# Fitting an antibody Fv to the helical face of a VOC domain-containing protein

A surface that mixes charged, polar and aromatic groups poses a chemical problem: a binder must cover the nonpolar parts while replacing the hydrogen bonds that buried polar groups would otherwise make with water. The target here, a VOC domain-containing protein, presents such a surface on its helices and the neighbouring strands and loops. Every structure and binding outcome described below is computed rather than measured.

Target sequence: MGNPILKQIGTVFIPVSDIDKAKDWYCDIFGFNGDGEILFGHLYVIQLEGTGIVLDSKIYSPEKTFQTPAFHFNTNNIEEAYQYMQSKGVKLLTGIENNHYFNFEDLDGNRLMVCKC

Starting Fv: VH: EVKLVESGGGLVKPGGSLKLSCAASGFKLKKYMVSWIRQTPEKRLEWVATIVGYRGNIYYPDSVKGRFTISKDNARNTLYLQMSSLRSGDTALYYCTRFDLVKPDEEVWGQGTTVTVSS VL: DVLMTQTPLSLPVSLGDQASISCRSSQSLVDENGITNLEWYLQKPGQSPKLLIYKVSNRLSGVPDRFSGSGSGTDFTLKISRVEAEDLGVYYCFQLSVNSQTFGSGTKLEIK

This is the structural model for those sequences.
């Protein structure tokens, strides 16, 4: 039997404690479209180029947040991205490393990354 | 039109209190870094307080720490400065400002409101 | 707290002169990412301060090219190559970060 699993990543799940607040925050910070509905009371789907994000309040606990970035957001200008995050009051975990990336936290303490890749 | 309008200034005695307001229109306060800046009669410009973004992180210089409190009401889209233990050195024109580290041409200043601390 | 010292406090000129204003900080303004958020403002009577230069040397859109900023670390300079009447007023340097904001003492550019 051949491999039935496609060679692609569907979406990235992010555990969030409050689905409404997380939706508002992610859509504000990253400029995502906020028109989608919250599904089943706990899921918010964000479609991106190439893959997507699902915010999920049912997989959240303080111990289940990302303790290390599992993926990164992209930018064409890492300095402007960093200053943008500062202006938005985002908790920044590093400075700009190697003119290339920095780590930050969302509202729930998920450790995330912006990268010039 | 992006706008900031300060109000609530007036004459107050030393040791007194006063609350300033800054009404924002054309943008949401909760999304930005906003500050109170004052200009003394000697024309010095002095930073007073900053509140940042959705988390509302707050910062003060030592000169007002413990005496002044910045806050905001996101529903009314209004910034506040609660001043207490006022001194003659707090006499100034108080501006509300929106700074932008990435797009400096989007910086906004209000017209200011005057606070006079006098016996 | 960062201290910003501006010299001169008063700068009398004739129209057409070059003007030079100095700003010195008590500590380096270069942040951990190599970014220097040093700005220059002009305030005319009855108006709020207006931003001219950001990040040491970048002119805001609409600012004439006779204005130039330079410097690094703790020492910064604003130059006006040929002063015009519209350039008169008080100039301030300014260091900007999320948790610290400091203006210089001001330099009044005025006619001799």
């Amino acid at each position: 039997m051949g491999n039935p699993i496609l060679k692609q990543i569907g979406t990235v799940f992010i555990p969030v404690s409050d689905i409404d607040k997380a939706k508002d925050w992610y859509c504000d910070i990253f400029g995502f479209n906020g028109d989608g509905e919250i599904l089943f009371g706990h899921l918010y789907v964000i479609q991106l180029e190439g893959t997507g994000i699902v915010l999920d309040s049912k997989i959240y606990s303080p111990e289940k947040t990302f303790q290390t970035p599992a993926f990164h957001f992209n930018t064409n200008n890492i300095e402007e991205a960093y200053q943008y995050m500062q202006s938005k009051g985002v908790k920044l975990l590093t400075g700009i490393e190697n003119n290339h990336y920095f780590n930050f936290e969302d509202l729930d303490g998920n450790r995330l990354m912006v990268c010039k890749c | 039109e992006v706008k900031l309008v300060e109000s609530g200034g007036g004459l107050v005695k030393p040791g007194g209190s006063l609350k300033l307001s800054c009404a924002a229109s054309g943008f949401k306060l909760k999304k930005y870094m906003v500050s109170w800046i004052r200009q003394t009669p000697e024309k010095r410009l002095e930073w007073v307080a900053t509140i940042v973004g959705y988390r509302g992180n707050i910062y003060y210089p030592d000169s007002v720490k413990g005496r002044f409190t910045i806050s905001k009401d996101n529903a009314r889209n209004t910034l506040y400065l609660q001043m207490s233990s006022l001194r003659s050195g707090d006499t100034a024109l108080y501006y509300c400002t929106r700074f932008d580290l990435v797009k400096p041409d989007e910086e906004v200043w209000g017209q200011g409101t005057t606070v006079t601390v006098s016996s | 707290d960062v201290l910003m010292t501006q010299t001169p406090l008063s700068l009398p000129v004739s129209l057409g002169d070059q003007a030079s204003i100095s700003c010195r900080s008590s500590q380096s303004l270069v942040d951990e990412n190599g970014i220097t958020n040093l700005e220059w403002y002009l305030q005319k009577p009855g108006q709020s301060p207006k931003l001219l230069i950001y990040k040491v040397s970048n002119r805001l859109s609409g600012v004439p090219d006779r204005f130039s900023g330079s410097g690094s670390g703790t020492d910064f300079t604003l130059k006006i190559s040929r002063v015009e009447a519209e350039d008169l007023g008080v100039y301030y340097c300014f260091q900007l970060s999320v948790n610290s904001q400091t203006f210089g003492s001001g330099t009044k550019l005025e006619i001799k």

Numbering runs sequentially along each chain and follows no antibody convention. Initially, the first two heavy-chain complementarity-determining regions, CDR-H1 and CDR-H2, reach target Trp25, Asp28 and Leu107, while CDR-H3 and the light chain meet the helix bearing target Gln83. Each candidate is built from, and compared with, the incumbent, the best design so far.

## Light-chain N33F

Asn33 in CDR-L1 lies against target Gly95 and Ile96 and hydrogen-bonds to the Ile96 backbone. Set against the incumbent, the N33F candidate is predicted to be the inferior binder. It has no reliable docked structure, but phenylalanine cannot supply that hydrogen bond, and its ring may be too bulky here.

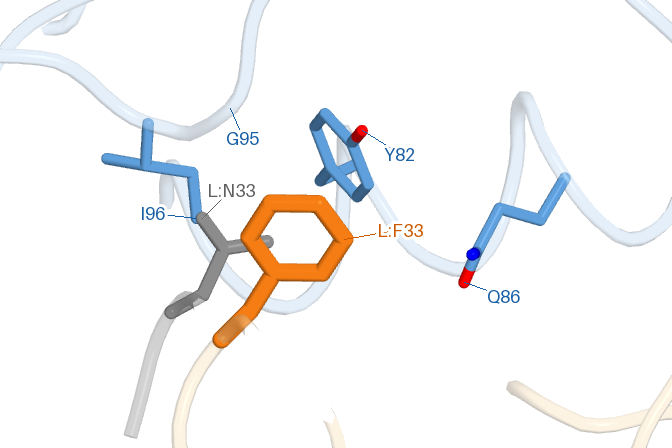
Light-chain N33F, with the old side chain gray, the new one orange, and target Tyr82, Gln86, Gly95 and Ile96 blue. These views use one predicted model apiece and draw its polar contacts as dashes; the text counts only contacts that most of the models share.

## Heavy-chain Y54S/K103N and light-chain Q101L

Tyr54 in CDR-H2 rests on target Trp25 and Leu107, whereas Lys103 in CDR-H3 and Gln101 in CDR-L3 make no consistent contact. On evaluation, these mutations hurt predicted binding severely. No dependable binding geometry emerges. Serine probably gives up the ring's nonpolar packing, though the other mutations may contribute.

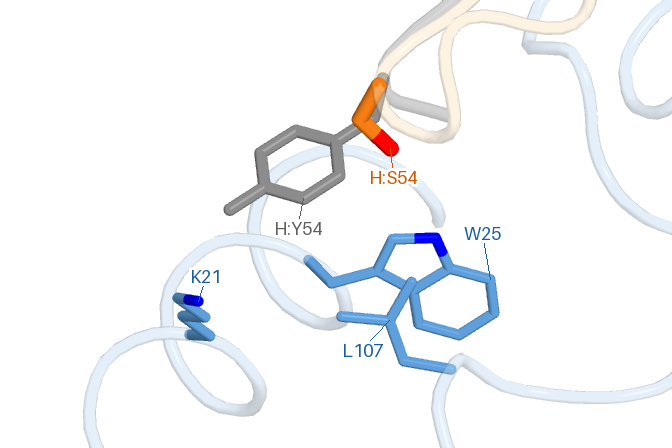
Heavy-chain Y54S beside target Lys21, Trp25 and Leu107.

## Light-chain I35V

Ile35 in CDR-L1 sits against target Glu79 and Gln83. As the prediction reads, I35V is a non-event for binding, and the incumbent stays. Valine, one carbon smaller, only grazes those residues, suggesting that the lost packing is worth little.

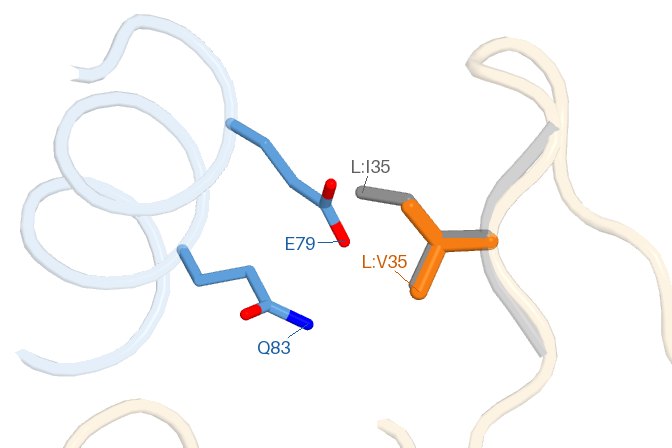
Light-chain I35V beside target Glu79 and Gln83.

## Heavy-chain G53I/L101D and light-chain E32K

Gly53 in CDR-H2 brushes target Ser87, Lys88 and Gly89; Leu101 in CDR-H3 leans on target Gln83; and Glu32 in CDR-L1 hydrogen-bonds to target Tyr82. When these mutations enter the incumbent, predicted binding declines sharply. The Fv cannot be placed with confidence. Crowding at the former glycine, burial of aspartate and the charge reversal are all plausible causes.

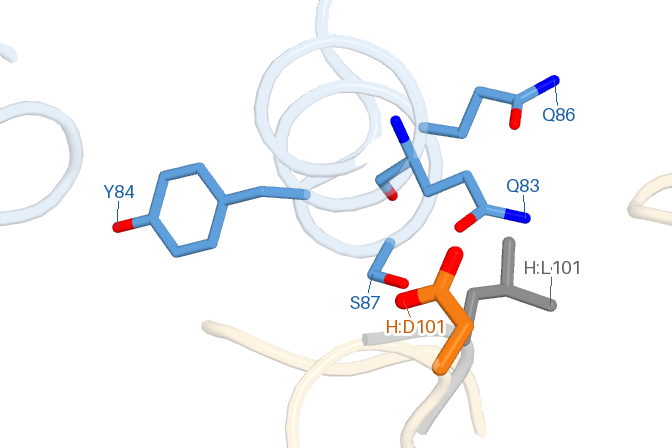
Heavy-chain L101D, superimposed on the incumbent's pose, near target Gln83, Tyr84, Gln86 and Ser87.

## Light-chain V98Y

Val98 in CDR-L3 contacts target Gln86. The V98Y candidate is expected to bind about equally well, so valine remains. Tyrosine meets the same glutamine, which suggests that there is room for a ring but no reward for one.

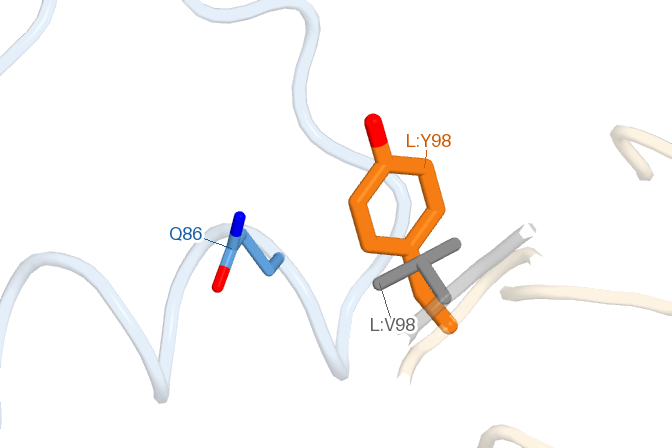
Light-chain V98Y beside target Gln86.

## Heavy-chain K31E/Y54S/V102W

Lys31 in CDR-H1 forms a salt bridge with target Asp28 and a backbone hydrogen bond to target Lys88. Heavy-chain Tyr54 covers target Trp25 and Leu107, and Val102 in CDR-H3 nestles among target Glu80, Gln83 and Tyr84. If these mutations go ahead, the incumbent remains by far the better predicted binder. No trustworthy complex results. Glutamate may repel target Asp28, serine may leave nonpolar surface uncovered, and tryptophan may overfill the valine's space.

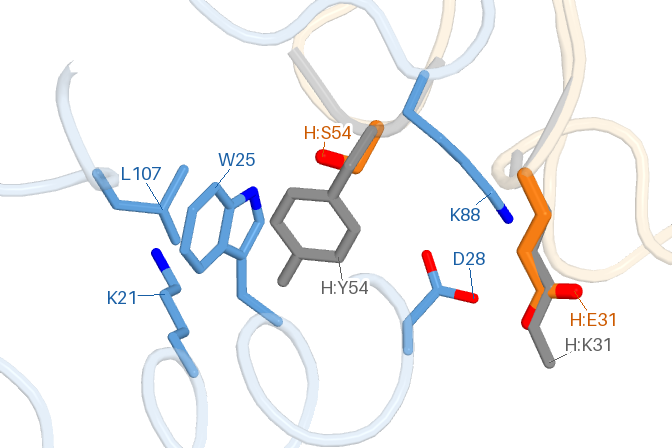
Heavy-chain K31E/Y54S, superimposed on the incumbent's pose, near target Trp25, Asp28, Lys88 and Leu107.

## Heavy-chain R55T and light-chain I35K

Arg55 in CDR-H2 hydrogen-bonds to the backbone of target Asp106 and touches target Leu107; light-chain Ile35 meets target Glu79 and Gln83. Compared with the incumbent, this candidate's computed binding is greatly inferior. Its placement is uncertain. Threonine is probably too short to reach the target backbone, and lysine may be costly to bury despite the nearby glutamate.

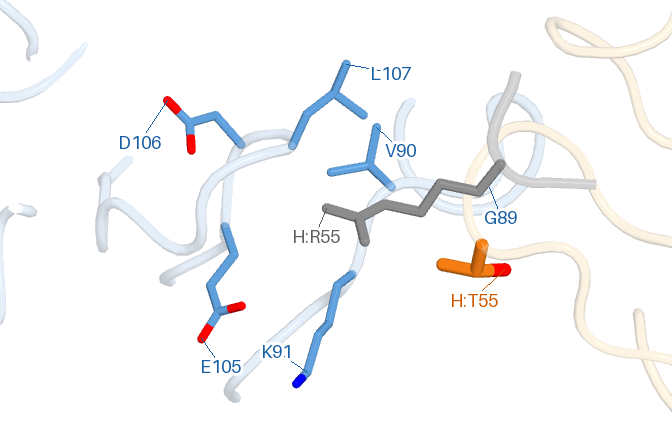
Heavy-chain R55T near target Lys91, Glu105, Asp106 and Leu107.

## Heavy-chain D100H

Asp100 in CDR-H3 has no persistent contact with the target. Evaluation shows that D100H helps predicted binding, and the candidate becomes the incumbent. Histidine lightly touches target Ser87, and neighbouring heavy-chain Leu101 gains a backbone hydrogen bond to that serine. The benefit may be indirect, with removal of the negative charge letting the loop settle against the helix.

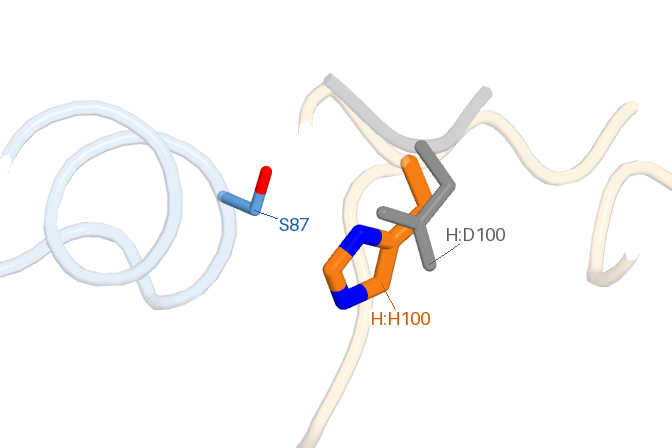
Heavy-chain D100H beside target Ser87.

## Heavy-chain L29V/K31H

In CDR-H1, Leu29 makes no regular target contact. Heavy-chain Lys31 now touches target Asp28 without the salt bridge and keeps its backbone bond to target Lys88. Judged by the prediction, L29V/K31H is a gain for binding, and both mutations are carried forward.

Heavy-chain His31 preserves those contacts and adds hydrogen bonds to target Asp24 and Asp28, while the new valine remains uninvolved at the interface. With two ring nitrogens, histidine plausibly suits a pair of carboxylates, although an effect of valine on loop shape cannot be excluded.

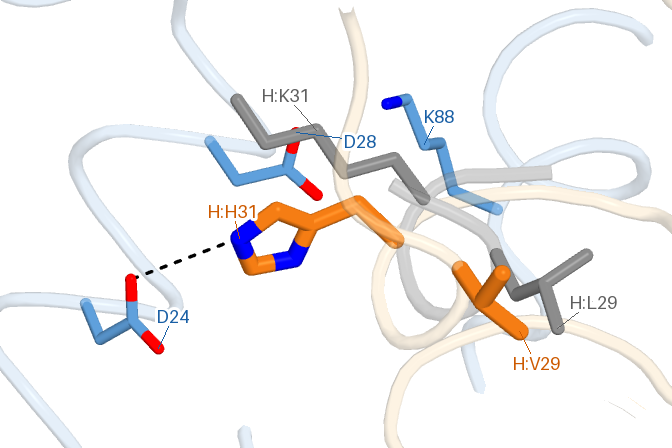
Heavy-chain L29V/K31H with target Asp24, Asp28 and Lys88.

## Heavy-chain Y32H/V34M and light-chain I35L

In CDR-H1, Tyr32 skims target Ser87 and Lys88, and Val34 has no lasting contact. Light-chain Ile35 still meets target Glu79 and Gln83. When all three mutations are introduced, modelled binding improves, giving a new incumbent.

Each replacement repeats its predecessor's contact pattern, and light-chain Asn33 actually loses its hydrogen bond to target Ile96. The contacts do not explain this gain.

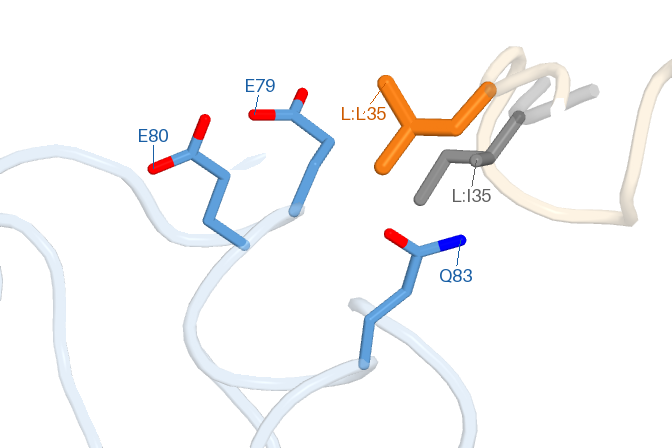
Light-chain I35L beside target Glu79, Glu80 and Gln83.

## Heavy-chain Y54R and light-chain K55R

Heavy-chain Tyr54 now spans target Lys21, Asp24, Trp25 and Leu107, while Lys55 in CDR-L2 hydrogen-bonds to target Gln83. The candidate is expected to bind much worse, and it yields no reliable arrangement on the target. Arginine may be a poor substitute for an aromatic ring near target Lys21, or too bulky a partner for target Gln83.

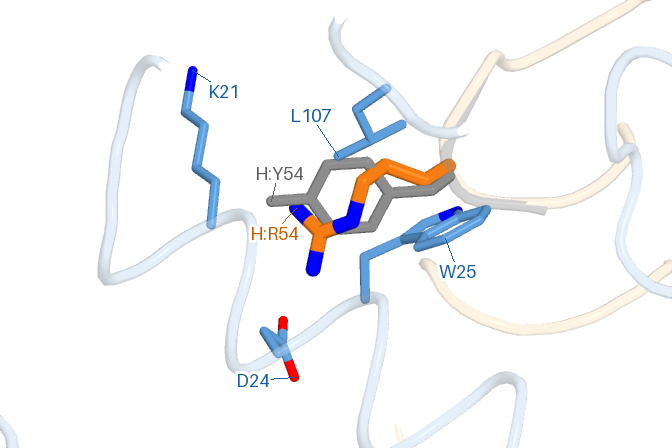
Heavy-chain Y54R, superimposed on the incumbent's pose, near target Lys21, Asp24, Trp25 and Leu107.

## Heavy-chain R55E

Heavy-chain Arg55 lies along target Lys91 and bonds to the backbone of target Asp106. If R55E is made, the incumbent remains the better predicted binder. Glutamate touches target Leu107 but loses the hydrogen bond, and a new salt bridge between heavy-chain Lys28 and target Asp24 does not compensate. A carboxylate cannot donate to a backbone carbonyl, so this position probably favors a long hydrogen-bond donor.

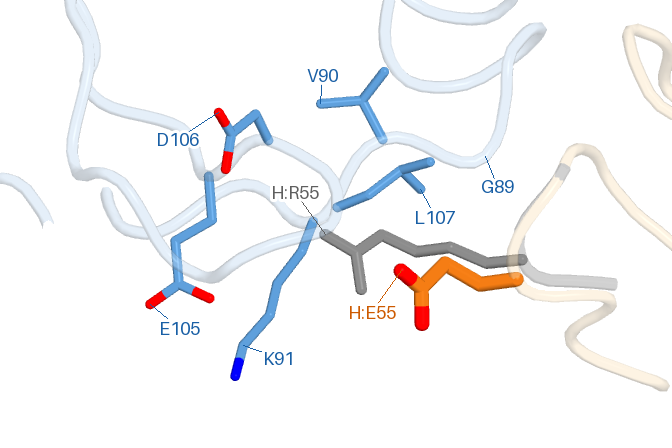
Heavy-chain R55E near target Lys91, Glu105, Asp106 and Leu107.

## Heavy-chain H31F and light-chain L35F

Heavy-chain His31 hydrogen-bonds to target Asp24 and Asp28, and light-chain Leu35 rests on target Glu79 and Gln83. Set beside the incumbent, this candidate shows inferior predicted binding.

Both phenylalanines keep the existing packing partners, and light-chain Asn33 touches target Tyr82 and recovers its bond to target Ile96. The hydrogen bonds to the aspartates disappear, however. Leaving those carboxylates against a nonpolar ring is a likely cost, though L35F may share the responsibility.

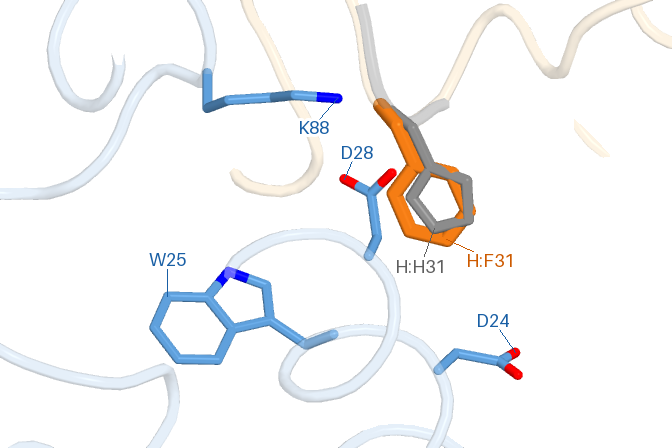
Heavy-chain H31F beside target Asp24, Trp25, Asp28 and Lys88.

## Heavy-chain H31F/L101F

Here the same histidine is replaced along with heavy-chain Leu101, which contacts target Gln83 and Gln86 and bonds through its backbone to target Ser87. Evaluated together, the mutations hurt computed binding greatly.

Heavy-chain Phe31 still touches the target aspartates but loses the hydrogen bonds to them and to target Lys88. Heavy-chain Phe101 retains leucine's contacts and adds packing against target Ser87, while light-chain Glu32 and Asn33 gain hydrogen bonds. These additions apparently cannot offset the CDR-H1 losses, and the larger ring may also strain CDR-H3.

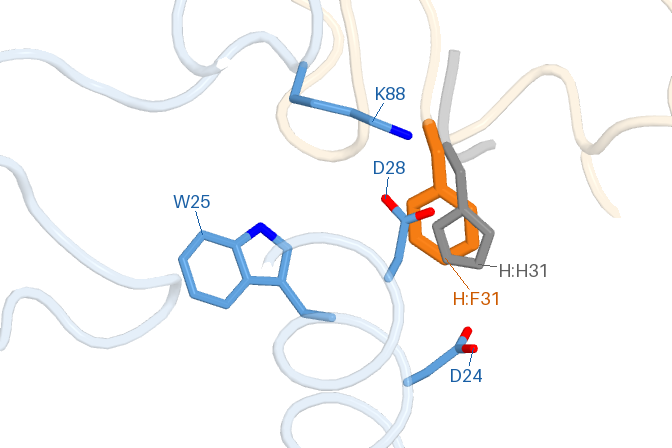
Heavy-chain H31F with target Asp24, Trp25, Asp28 and Lys88.

## Light-chain S100L

Ser100 in CDR-L3 makes no sustained target contact. On the computed evidence, S100L makes no real difference to binding, and the incumbent stands. Leucine does not engage the target either, which probably accounts for the result.

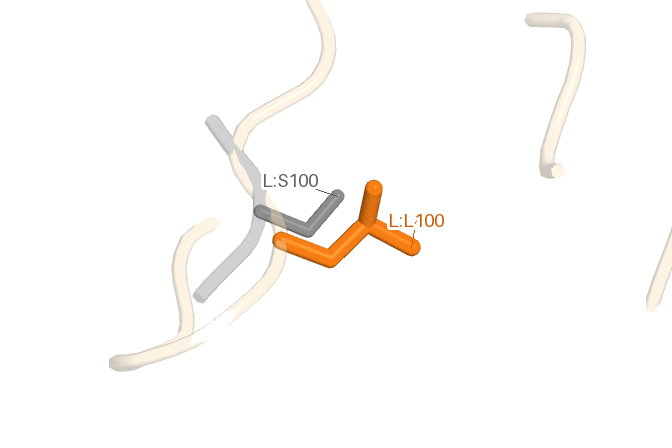
Light-chain S100L, with no target residue close enough to show.

## Light-chain S97R/S100L

S100L now accompanies a mutation at Ser97, another CDR-L3 residue without a stable target contact. When the pair is introduced, predicted binding improves, and both are adopted.

Neither new side chain engages the target, but heavy-chain Met33 now rests on target Ser87. Since S100L alone is neutral, the arginine appears to matter, by itself or together with leucine. It may adjust the loop or the pairing of the two chains.

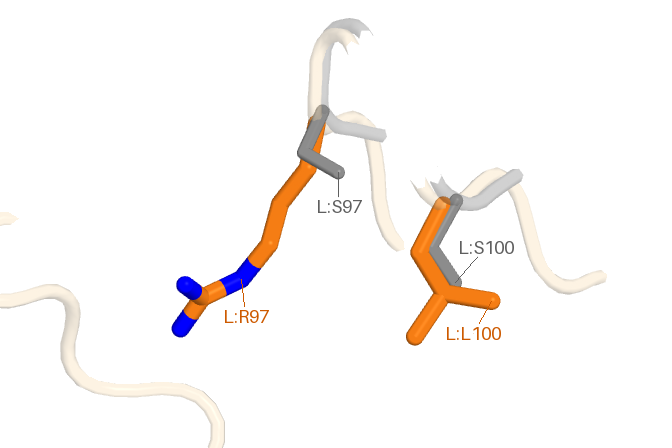
Light-chain S97R/S100L, with no target residue close enough to show.

## Heavy-chain Y54M/R55W/V102S

Heavy-chain Tyr54 covers target Trp25 and Leu107, its neighbour Arg55 engages target Lys91 and Asp106, and heavy-chain Val102 meets target Glu80, Gln83 and Tyr84. If these mutations proceed, the incumbent is predicted to remain much the better binder.

Methionine shifts toward target Lys21 and Asp24 while keeping Trp25, tryptophan reaches target Leu107 without the backbone bond, and serine loses target Tyr84. Heavy-chain His31 also stops packing against target Asp24, and light-chain Asp31 loses a hydrogen bond to target Gln83. The penalty probably reflects several of these changes together.

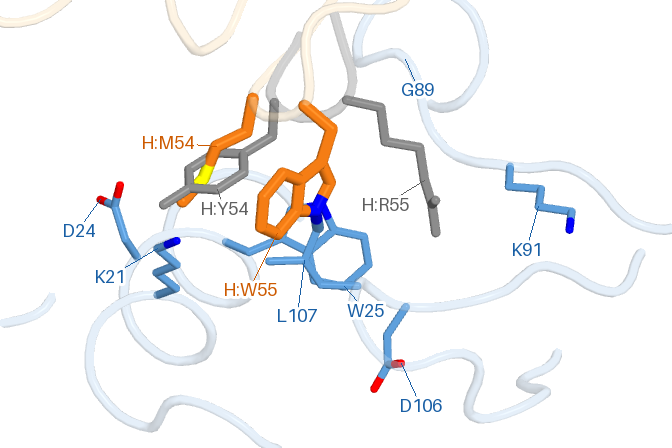
Heavy-chain Y54M/R55W near target Lys21, Asp24, Trp25, Lys91, Asp106 and Leu107.

## The accumulated mutations

The best design carries heavy-chain L29V/K31H/Y32H/V34M/D100H and light-chain I35L/S97R/S100L. It is predicted to bind far better than the starting Fv, and its interface is modelled with confidence.

Final Fv: VH: EVKLVESGGGLVKPGGSLKLSCAASGFKVKHHMMSWIRQTPEKRLEWVATIVGYRGNIYYPDSVKGRFTISKDNARNTLYLQMSSLRSGDTALYYCTRFHLVKPDEEVWGQGTTVTVSS VL: DVLMTQTPLSLPVSLGDQASISCRSSQSLVDENGLTNLEWYLQKPGQSPKLLIYKVSNRLSGVPDRFSGSGSGTDFTLKISRVEAEDLGVYYCFQLRVNLQTFGSGTKLEIK

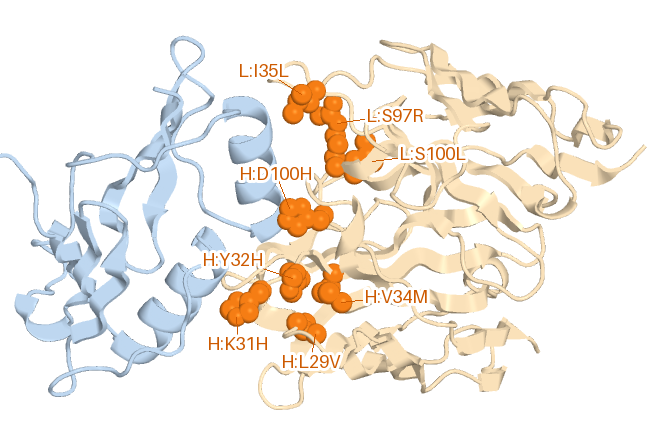
The final complex, with the target pale blue, the binder pale orange, and side chains that differ from the start as orange spheres.

Along the helix containing target Gln83, the predictions favor moderately sized nonpolar side chains among polar partners. Heavy-chain Leu101 and Val102 and light-chain Leu35 pack around that glutamine, while light-chain Asp31, Asn37 and Lys55 hydrogen-bond to it. Histidine is preferred to aspartate at heavy-chain position 100, where it ends up against target Tyr84 and Ser87. Light-chain position 98 accepts either valine or tyrosine.

Elsewhere, the predictions favor histidine at heavy-chain position 31 to bond with target Asp24 and Asp28, an aromatic ring at heavy-chain 54 to cover target Trp25 and Leu107, and a long donor such as arginine at heavy-chain 55 to reach the backbone of target Asp106. Residues without direct contacts, as in CDR-L3, can also contribute.

The clearest things to avoid, each tested alone, are glutamate at heavy-chain 55 and phenylalanine at light-chain 33. Combined mutations argue more tentatively against replacing heavy-chain Tyr54, putting glutamate or phenylalanine at heavy-chain 31, or greatly changing the size or polarity of heavy-chain Leu101 and Val102.